A nanobody against a cupredoxin-like protein from Allobranchiibius

An exposed β-strand poses a double chemical problem: its backbone needs hydrogen-bond partners in place of water, while the side chains around it need a complementary surface. Here the target is a putative cupredoxin-like copper-binding protein from Allobranchiibius, possibly a single domain of it, and the binder is a 120-residue nanobody. Every structure is computed, and every effect on binding is a prediction from a model of the interface, not a measurement.

Target: MTFTPGTYTFDVKNGGSATHALKIVGPGVDKSTSDIAAGKSATLTVTLKAGTYDVNCPVANHKMLGMDVKIKVA

Starting nanobody: EVQLVESGGGLVQPGGSLRLSCTTSTSSGYYYILGWYRQAPGKQRELVASIISGIMKIYADSMKGRFTISRDNARNTVFLEMNNLTTEDTAVYYCNAQLDKFPGYEDEYWGQGTQVTVSS

Co-folded model of the target and the binder:
């Protein structure tokens, strides 16, 4: 995915049966949600600069669609 | 091959609402990332909203609260609900789909765009 620099809101809904979290790491950002129980949601608002951001679930090698995403900001 | 067909654009007065739709032509493909981008004349194409398999939605902060992205998996359709439109929302809106969650892989598809014009 390619974004422009700016402020973005990430709305995460855990529609699965296991606990998840969302972590965003990159230039000037190292943020994570608390654990998100099944059926619950969380929000992160972050300002992104030029560079690459990793967006993933730090909880126990969970493979979920959209839980391991790279965002390029240019 | 994947084709994306946008619809729902048009002329609307300030304060009005529109619902954009984007339907994929392939029957069984699921897409990791579906999104709406827009480009006004003389400006860069910018993200409006993106949805990742119903797990995560990403909004540009300026669209927060006014625009809502959603997906109907049964109909292979992604929607953008746009409310409280202003003249600054006038742009061509593009649907985008990506099958691969890693940067640098080329399974990215764009629609031809649908014009949204907000004018009093």
């Amino acid at each position: 995915m390619t974004f422009t620099p700016g402020t973005y809101t990430f709305d995460v809904k855990n529609g699965g049966s296991a606990t998840h979290a969302l972590k965003i790491v990159g230039p000037g950002v190292d943020k994570s949600t608390s654990d998100i129980a099944a059926g619950k949601s969380a929000t992160l608002t972050v300002t992104l600069k030029a560079g690459t951001y990793d967006v993933n679930c730090p909880v126990a090698n969970h493979k979920m669609l959209g839980m391991d995403v790279k965002i390029k900001v240019a | 091959e994947v084709q994306l067909v946008e619809s729902g654009g048009g002329l609307v007065q300030p304060g009005g609402s529109l619902r954009l739709s984007c339907t994929t032509s392939t029957s069984s493909g699921y897409y990791y990332i579906l999104g709406w981008y827009r480009q006004a004349p003389g400006k860069q194409r910018e993200l409006v909203a993106s949805i990742i398999s119903g797990i995560m939605k990403i909004y540009a902060d300026s669209m927060k609260g006014r625009f809502t992205i959603s997906r109907d998996n049964a109909r292979n359709t992604v929607f953008l609900e746009m409310n409280n439109l202003t003249t600054e929302d006038t742009a061509v809106y593009y649907c985008n789909a990506q099958l691969d969650k890693f940067p640098g892989y080329e399974d990215e598809y764009w629609g031809q765009g649908t014009q949204v014009t907000v004018s009093s």

Numbering is sequential along each chain, with no antibody scheme. Target residues are labelled as such; all others belong to the nanobody. Initially, Ile55, Lys57 and Tyr59 in CDR2 and framework Asp61 pair backbone to backbone with target Lys13, Asp11, Thr9 and Thr7, respectively. Each variant is made from, and compared with, the best design so far, called the incumbent.

With p.Ile58Lys in CDR2, the modelled interface deteriorates sharply. Ile58 rests against target Phe3, Tyr8 and Phe10, whereas the lysine variant cannot be placed reliably. Burying a charge among these aromatic rings is probably too costly.

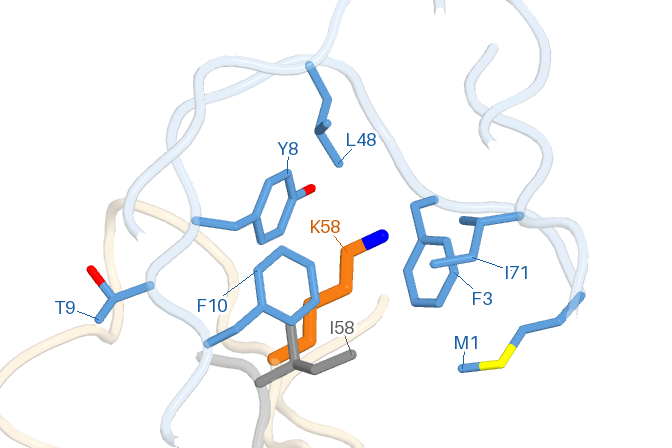
Position 58 in p.Ile58Lys near target Phe3, Tyr8 and Phe10, with the old side chain gray, the new one orange and target residues blue. Here and below, any dashes link polar atoms that lie close in one sampled model; the text follows the consensus of the predictions, so the two can differ.

The CDR2 combination p.Ser50Tyr, p.Lys57Arg and p.Ile58Glu underperforms badly in silico. Ser50 grazes target Met1 and Lys57 pairs with target Asp11, but the variant has no trustworthy pose to compare. Another charge at 58 is suspect, though the three mutations cannot be separated.

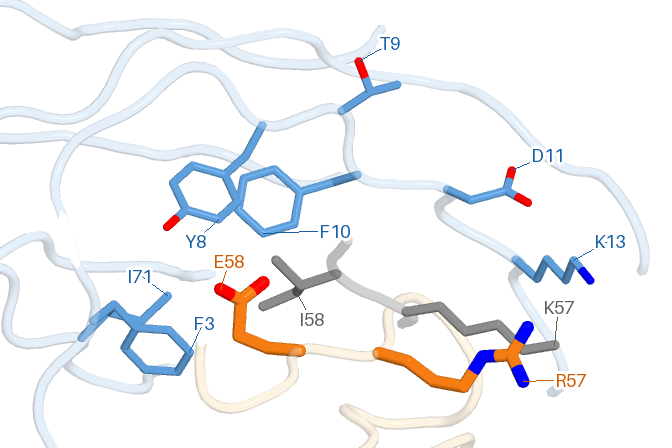
The p.Ile58Glu and p.Lys57Arg sites with target Phe3, Tyr8, Phe10 and Asp11.

In CDR1, p.Tyr30Ser leaves the modelled interface about level. Tyr30 only brushes target Leu65 and serine makes no lasting contact, so the ring seems dispensable. The starting design remains the incumbent.

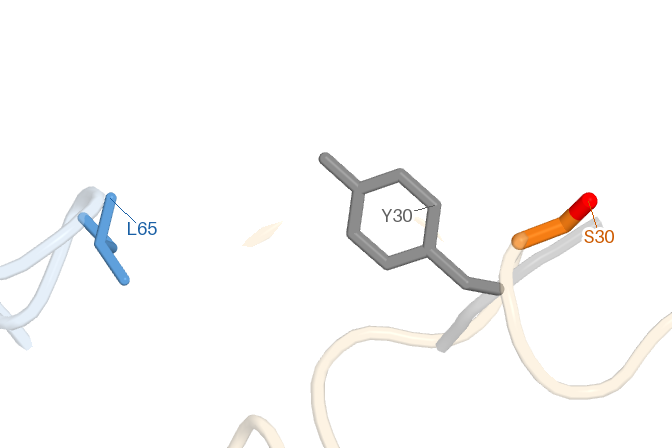
The p.Tyr30Ser site with target Leu65.

The CDR3 mutation p.Asp100Arg outperforms the incumbent in silico and is carried forward. Asp100 has no stable contact, while arginine just reaches target Asp68. Elsewhere, Tyr32 gains a hydrogen bond to the backbone of target Asp68, Met56 picks up target Met67, and Gln98 loosens from target Met1. A positive charge may suit this acidic neighbour better, though so light a touch leaves the explanation tentative.

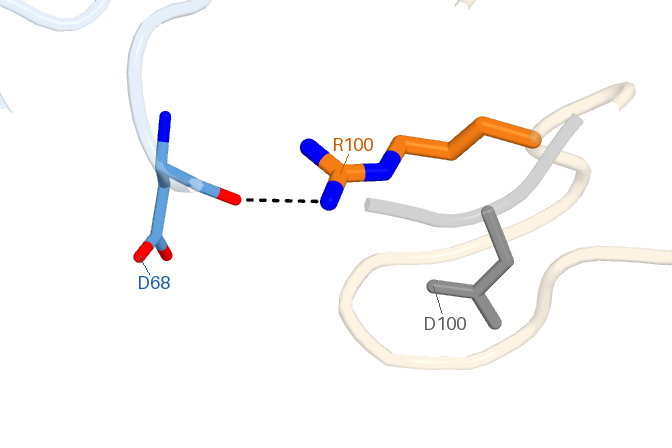
The p.Asp100Arg site with target Asp68.

Tested alone, p.Ser50Tyr makes the modelled interface deteriorate steeply. Like serine, tyrosine hardly meets target Met1, but the pose moves. Ile55 switches its backbone bond from target Lys13 to target Gly15, Leu47 leaves target Tyr8, and Ile52 leaves target Met1. The ring apparently does not fit the original arrangement.

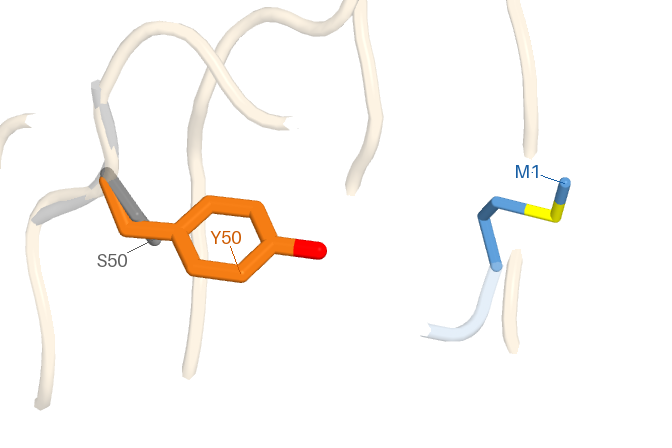
The p.Ser50Tyr site with target Met1, the old binder superposed on the new pose.

Together, p.Ile55Thr, p.Met56Leu and p.Ile58Val perform on a par with the incumbent in silico and are not retained. Thr55 keeps the backbone bond but loses target Met67. Leu56 holds target Phe10, Leu22 and Met67, giving up methionine's reach to target Val12 and Val55. Val58 keeps all its aromatic neighbours, and Tyr37 gains a hydrogen bond to the backbone of target Thr2. These conservative exchanges seem tolerated as a set.

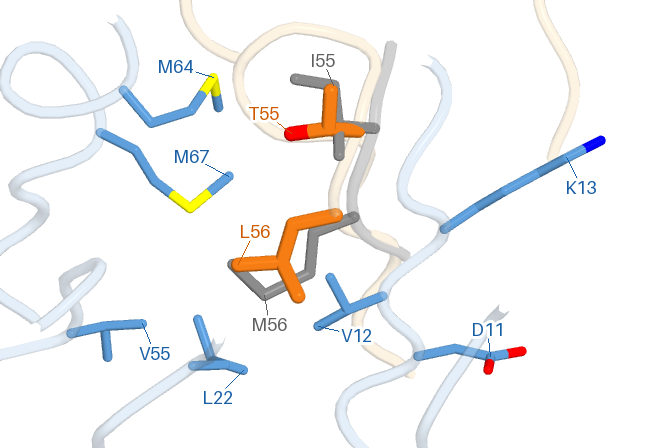
The p.Met56Leu and p.Ile55Thr sites with target Val12, Lys13, Leu22 and Met67.

A variant with p.Tyr32Trp, p.Met56His and p.Ile58Val underperforms by a wide margin in silico. In CDR1, Trp32 still lies against target Val69 but lacks tyrosine's hydrogen bonds to the backbone of target Gly66 and Asp68. His56 bonds to target His20 while losing target Phe10, Val55 and Met67, and Ile55 unpairs from target Lys13. Val58 keeps its contacts, so suspicion falls on the lost hydroxyl and the polar ring at 56.

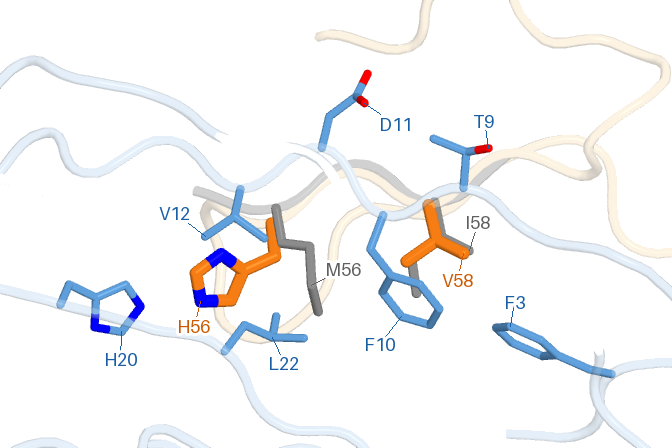
The p.Met56His and p.Ile58Val sites with target Phe3, Phe10, His20 and Leu22.

The modelled interface deteriorates with p.Ile52Phe in CDR2. Isoleucine sits against target Met1 and Val69; phenylalanine keeps the latter but trades the former for target Gly66 and Met67. A compact, branched side chain may fit here better than a flat ring.

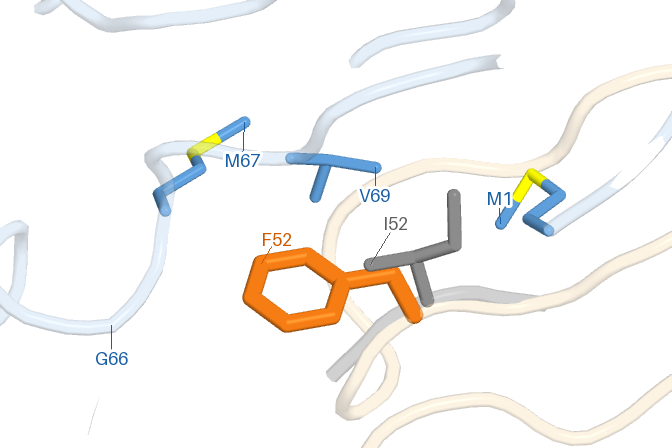
The p.Ile52Phe site with target Met1, Gly66, Met67 and Val69.

Combining p.Tyr32Phe, p.Ile55Leu and p.Ile58Met, the next variant underperforms severely in silico. Phe32 stays against the target loop but has no hydroxyl to bond with it. Leu55 pairs with target Gly15 instead of target Lys13, and Met58 abandons target Phe3 and Tyr8, lying against target Phe10 and Leu22. CDR2 appears to have slipped, with no single mutation identifiable as the cause.

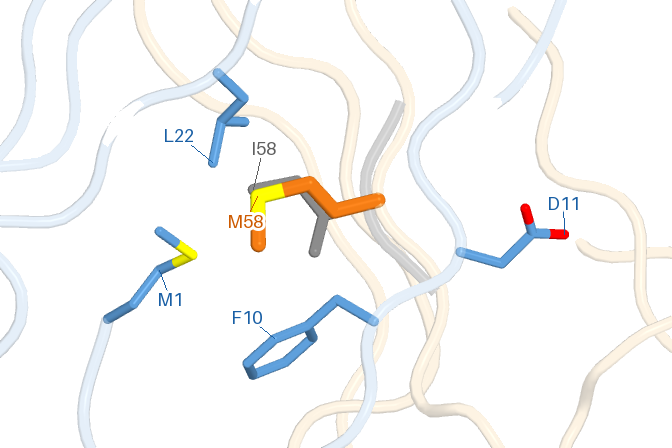
The p.Ile58Met site with target Phe10 and Leu22, the old binder superposed on the new pose.

With p.Ile55Thr, p.Met56Leu and p.Gln98Glu, the modelled interface improves, and this variant becomes the incumbent. Thr55 and Leu56 make the same contacts as in their earlier combination. In CDR3, Gln98 only skims target Met1, whereas glutamate accepts a hydrogen bond from its backbone. That bond plausibly helps, but the earlier combination also carried Val58, so the contribution of Glu98 is not isolated.

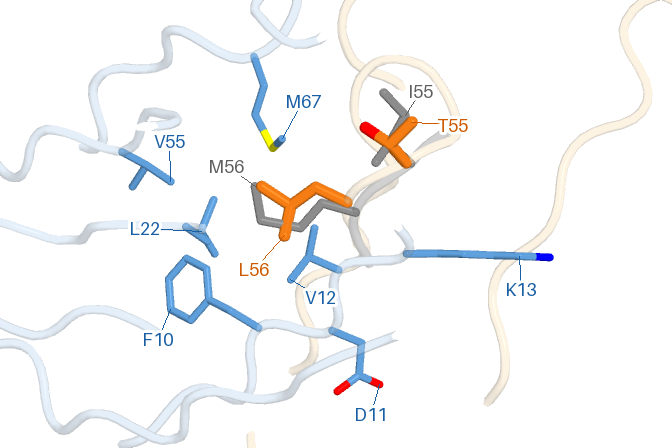
The p.Met56Leu and p.Ile55Thr sites with target Phe10, Lys13, Leu22 and Met67.

The set p.Ile52Tyr, p.Lys57Thr and p.Ile58Val underperforms the incumbent in silico. Thr57 and Val58 preserve the old contacts. Tyr52 leaves target Met1 and bonds to the backbone of target Gly66, while Tyr32 loses that same bond and its packing against target Gly66 and Val69. The two tyrosines may be competing for one patch.

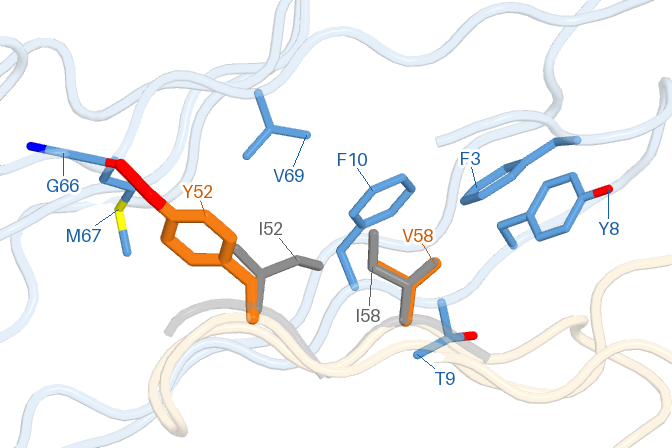
The p.Ile58Val and p.Ile52Tyr sites with target Phe3, Tyr8, Phe10, Gly66 and Val69.

When p.Leu34Phe accompanies p.Ile52Tyr and p.Ile58Val, the modelled interface deteriorates. In CDR1, Phe34 makes a glancing contact with target Met1 where leucine had nothing steady. Val58 holds its place, Tyr52 retains only target Val69, and Tyr32 suffers the same losses as before. Crowding by the ring at 52 is again a reasonable reading.

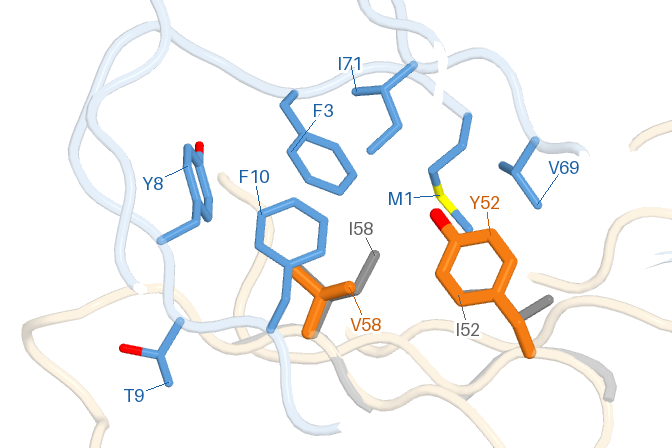
The p.Ile58Val and p.Ile52Tyr sites with target Met1, Phe3, Tyr8, Phe10 and Val69.

A large deterioration of the modelled interface follows p.Leu56Lys, p.Ile58Tyr and p.Arg100Ile. No dependable pose emerges. The variant puts a charge where Leu56 meets nonpolar groups, adds bulk against the target's aromatics and removes the arginine near target Asp68; any of these could contribute.

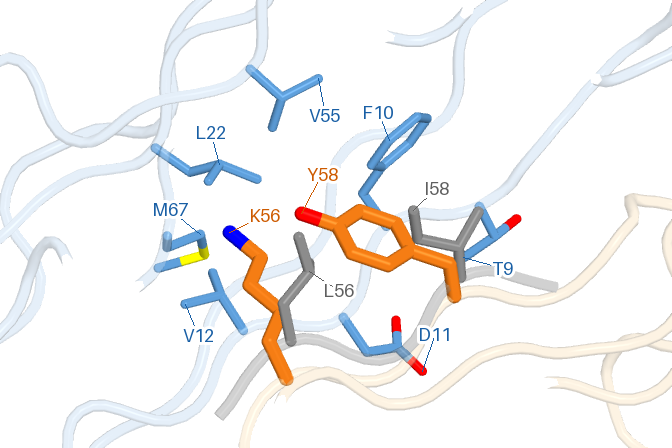
The p.Leu56Lys and p.Ile58Tyr sites with target Phe10, Leu22 and Met67, the variant superposed on the earlier design's pose.

Carrying p.Ile52Trp, p.Lys57Asn and p.Arg100Tyr, the nanobody underperforms heavily in silico. Trp52 extends isoleucine's reach to target Val55 and Ile71, Asn57 keeps the backbone pairing, and Tyr100 brushes target Met1 and Met67 instead of target Asp68. Tyr32 again lets go of target Gly66 and Val69. The extra packing at 52 does not appear to offset the accompanying losses.

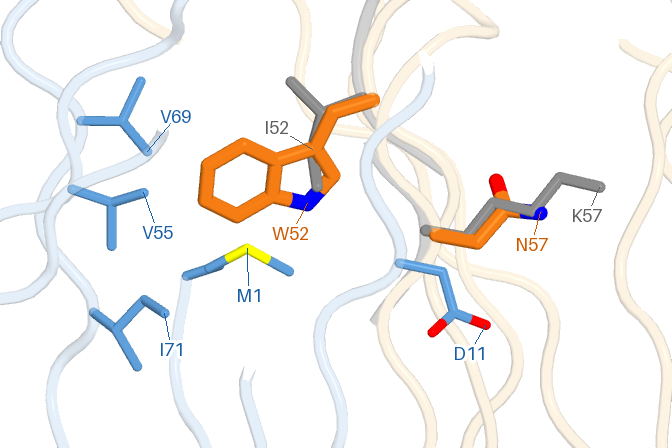
The p.Ile52Trp and p.Lys57Asn sites with target Met1, Asp11, Val55, Val69 and Ile71.

On its own, p.Lys57Thr leaves the modelled interface essentially unchanged, and the incumbent stays. Both residues pair with target Asp11 through the backbone, so lysine's charge seems to matter little. This suggests that Thr57 was not the liability when combined with Tyr52 and Val58.

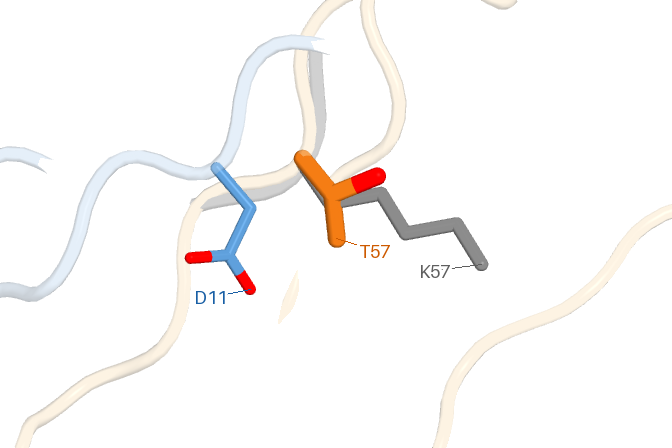
The p.Lys57Thr site with target Asp11.

The single mutation p.Leu56Arg underperforms drastically in silico. Leucine nestles against target Phe10, Leu22 and Met67, while the arginine variant yields no credible placement. This oily pocket probably cannot compensate a bulky, charged group for leaving water, which also fits the results with lysine and histidine.

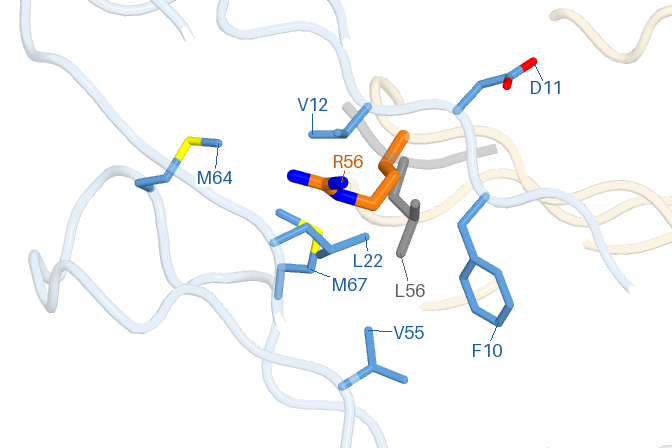
The p.Leu56Arg site with target Phe10, Leu22 and Met67, the variant superposed on the earlier design's pose.

The best design overall carries p.Ile55Thr, p.Met56Leu, p.Gln98Glu and p.Asp100Arg. It far outperforms the start in silico, though its predicted interface is only moderately confident.

Final nanobody: EVQLVESGGGLVQPGGSLRLSCTTSTSSGYYYILGWYRQAPGKQRELVASIISGTLKIYADSMKGRFTISRDNARNTVFLEMNNLTTEDTAVYYCNAELRKFPGYEDEYWGQGTQVTVSS

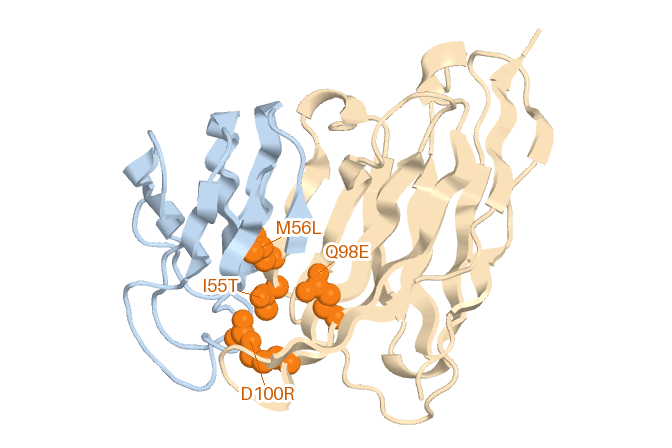
The final complex, with the target pale blue, the nanobody pale orange and side chains that differ from the start as orange spheres.

For this target, the predictions favor a binder whose positions 55, 57, 59 and 61 pair with the strand running from target Thr7 to Lys13. Side chains have some freedom there: isoleucine or threonine at 55, lysine or threonine at 57. The intervening positions prefer nonpolar residues of moderate size, with leucine or methionine at 56 against target Phe10, Leu22 and Met67, and isoleucine, or possibly valine, at 58 against target Phe3, Tyr8 and Phe10.

Around that core, the models favor Tyr32 with its hydroxyl bonded to the target's Gly66 to Asp68 loop, a compact Ile52 and a small Ser50. Arginine is preferred to aspartate at 100, near target Asp68, and Glu98 may help by engaging the backbone of target Met1. The changes to avoid, on these predictions, are charges at 56 or 58, aromatic rings at 50 or 52, and anything that pulls CDR2 out of register with the target strand.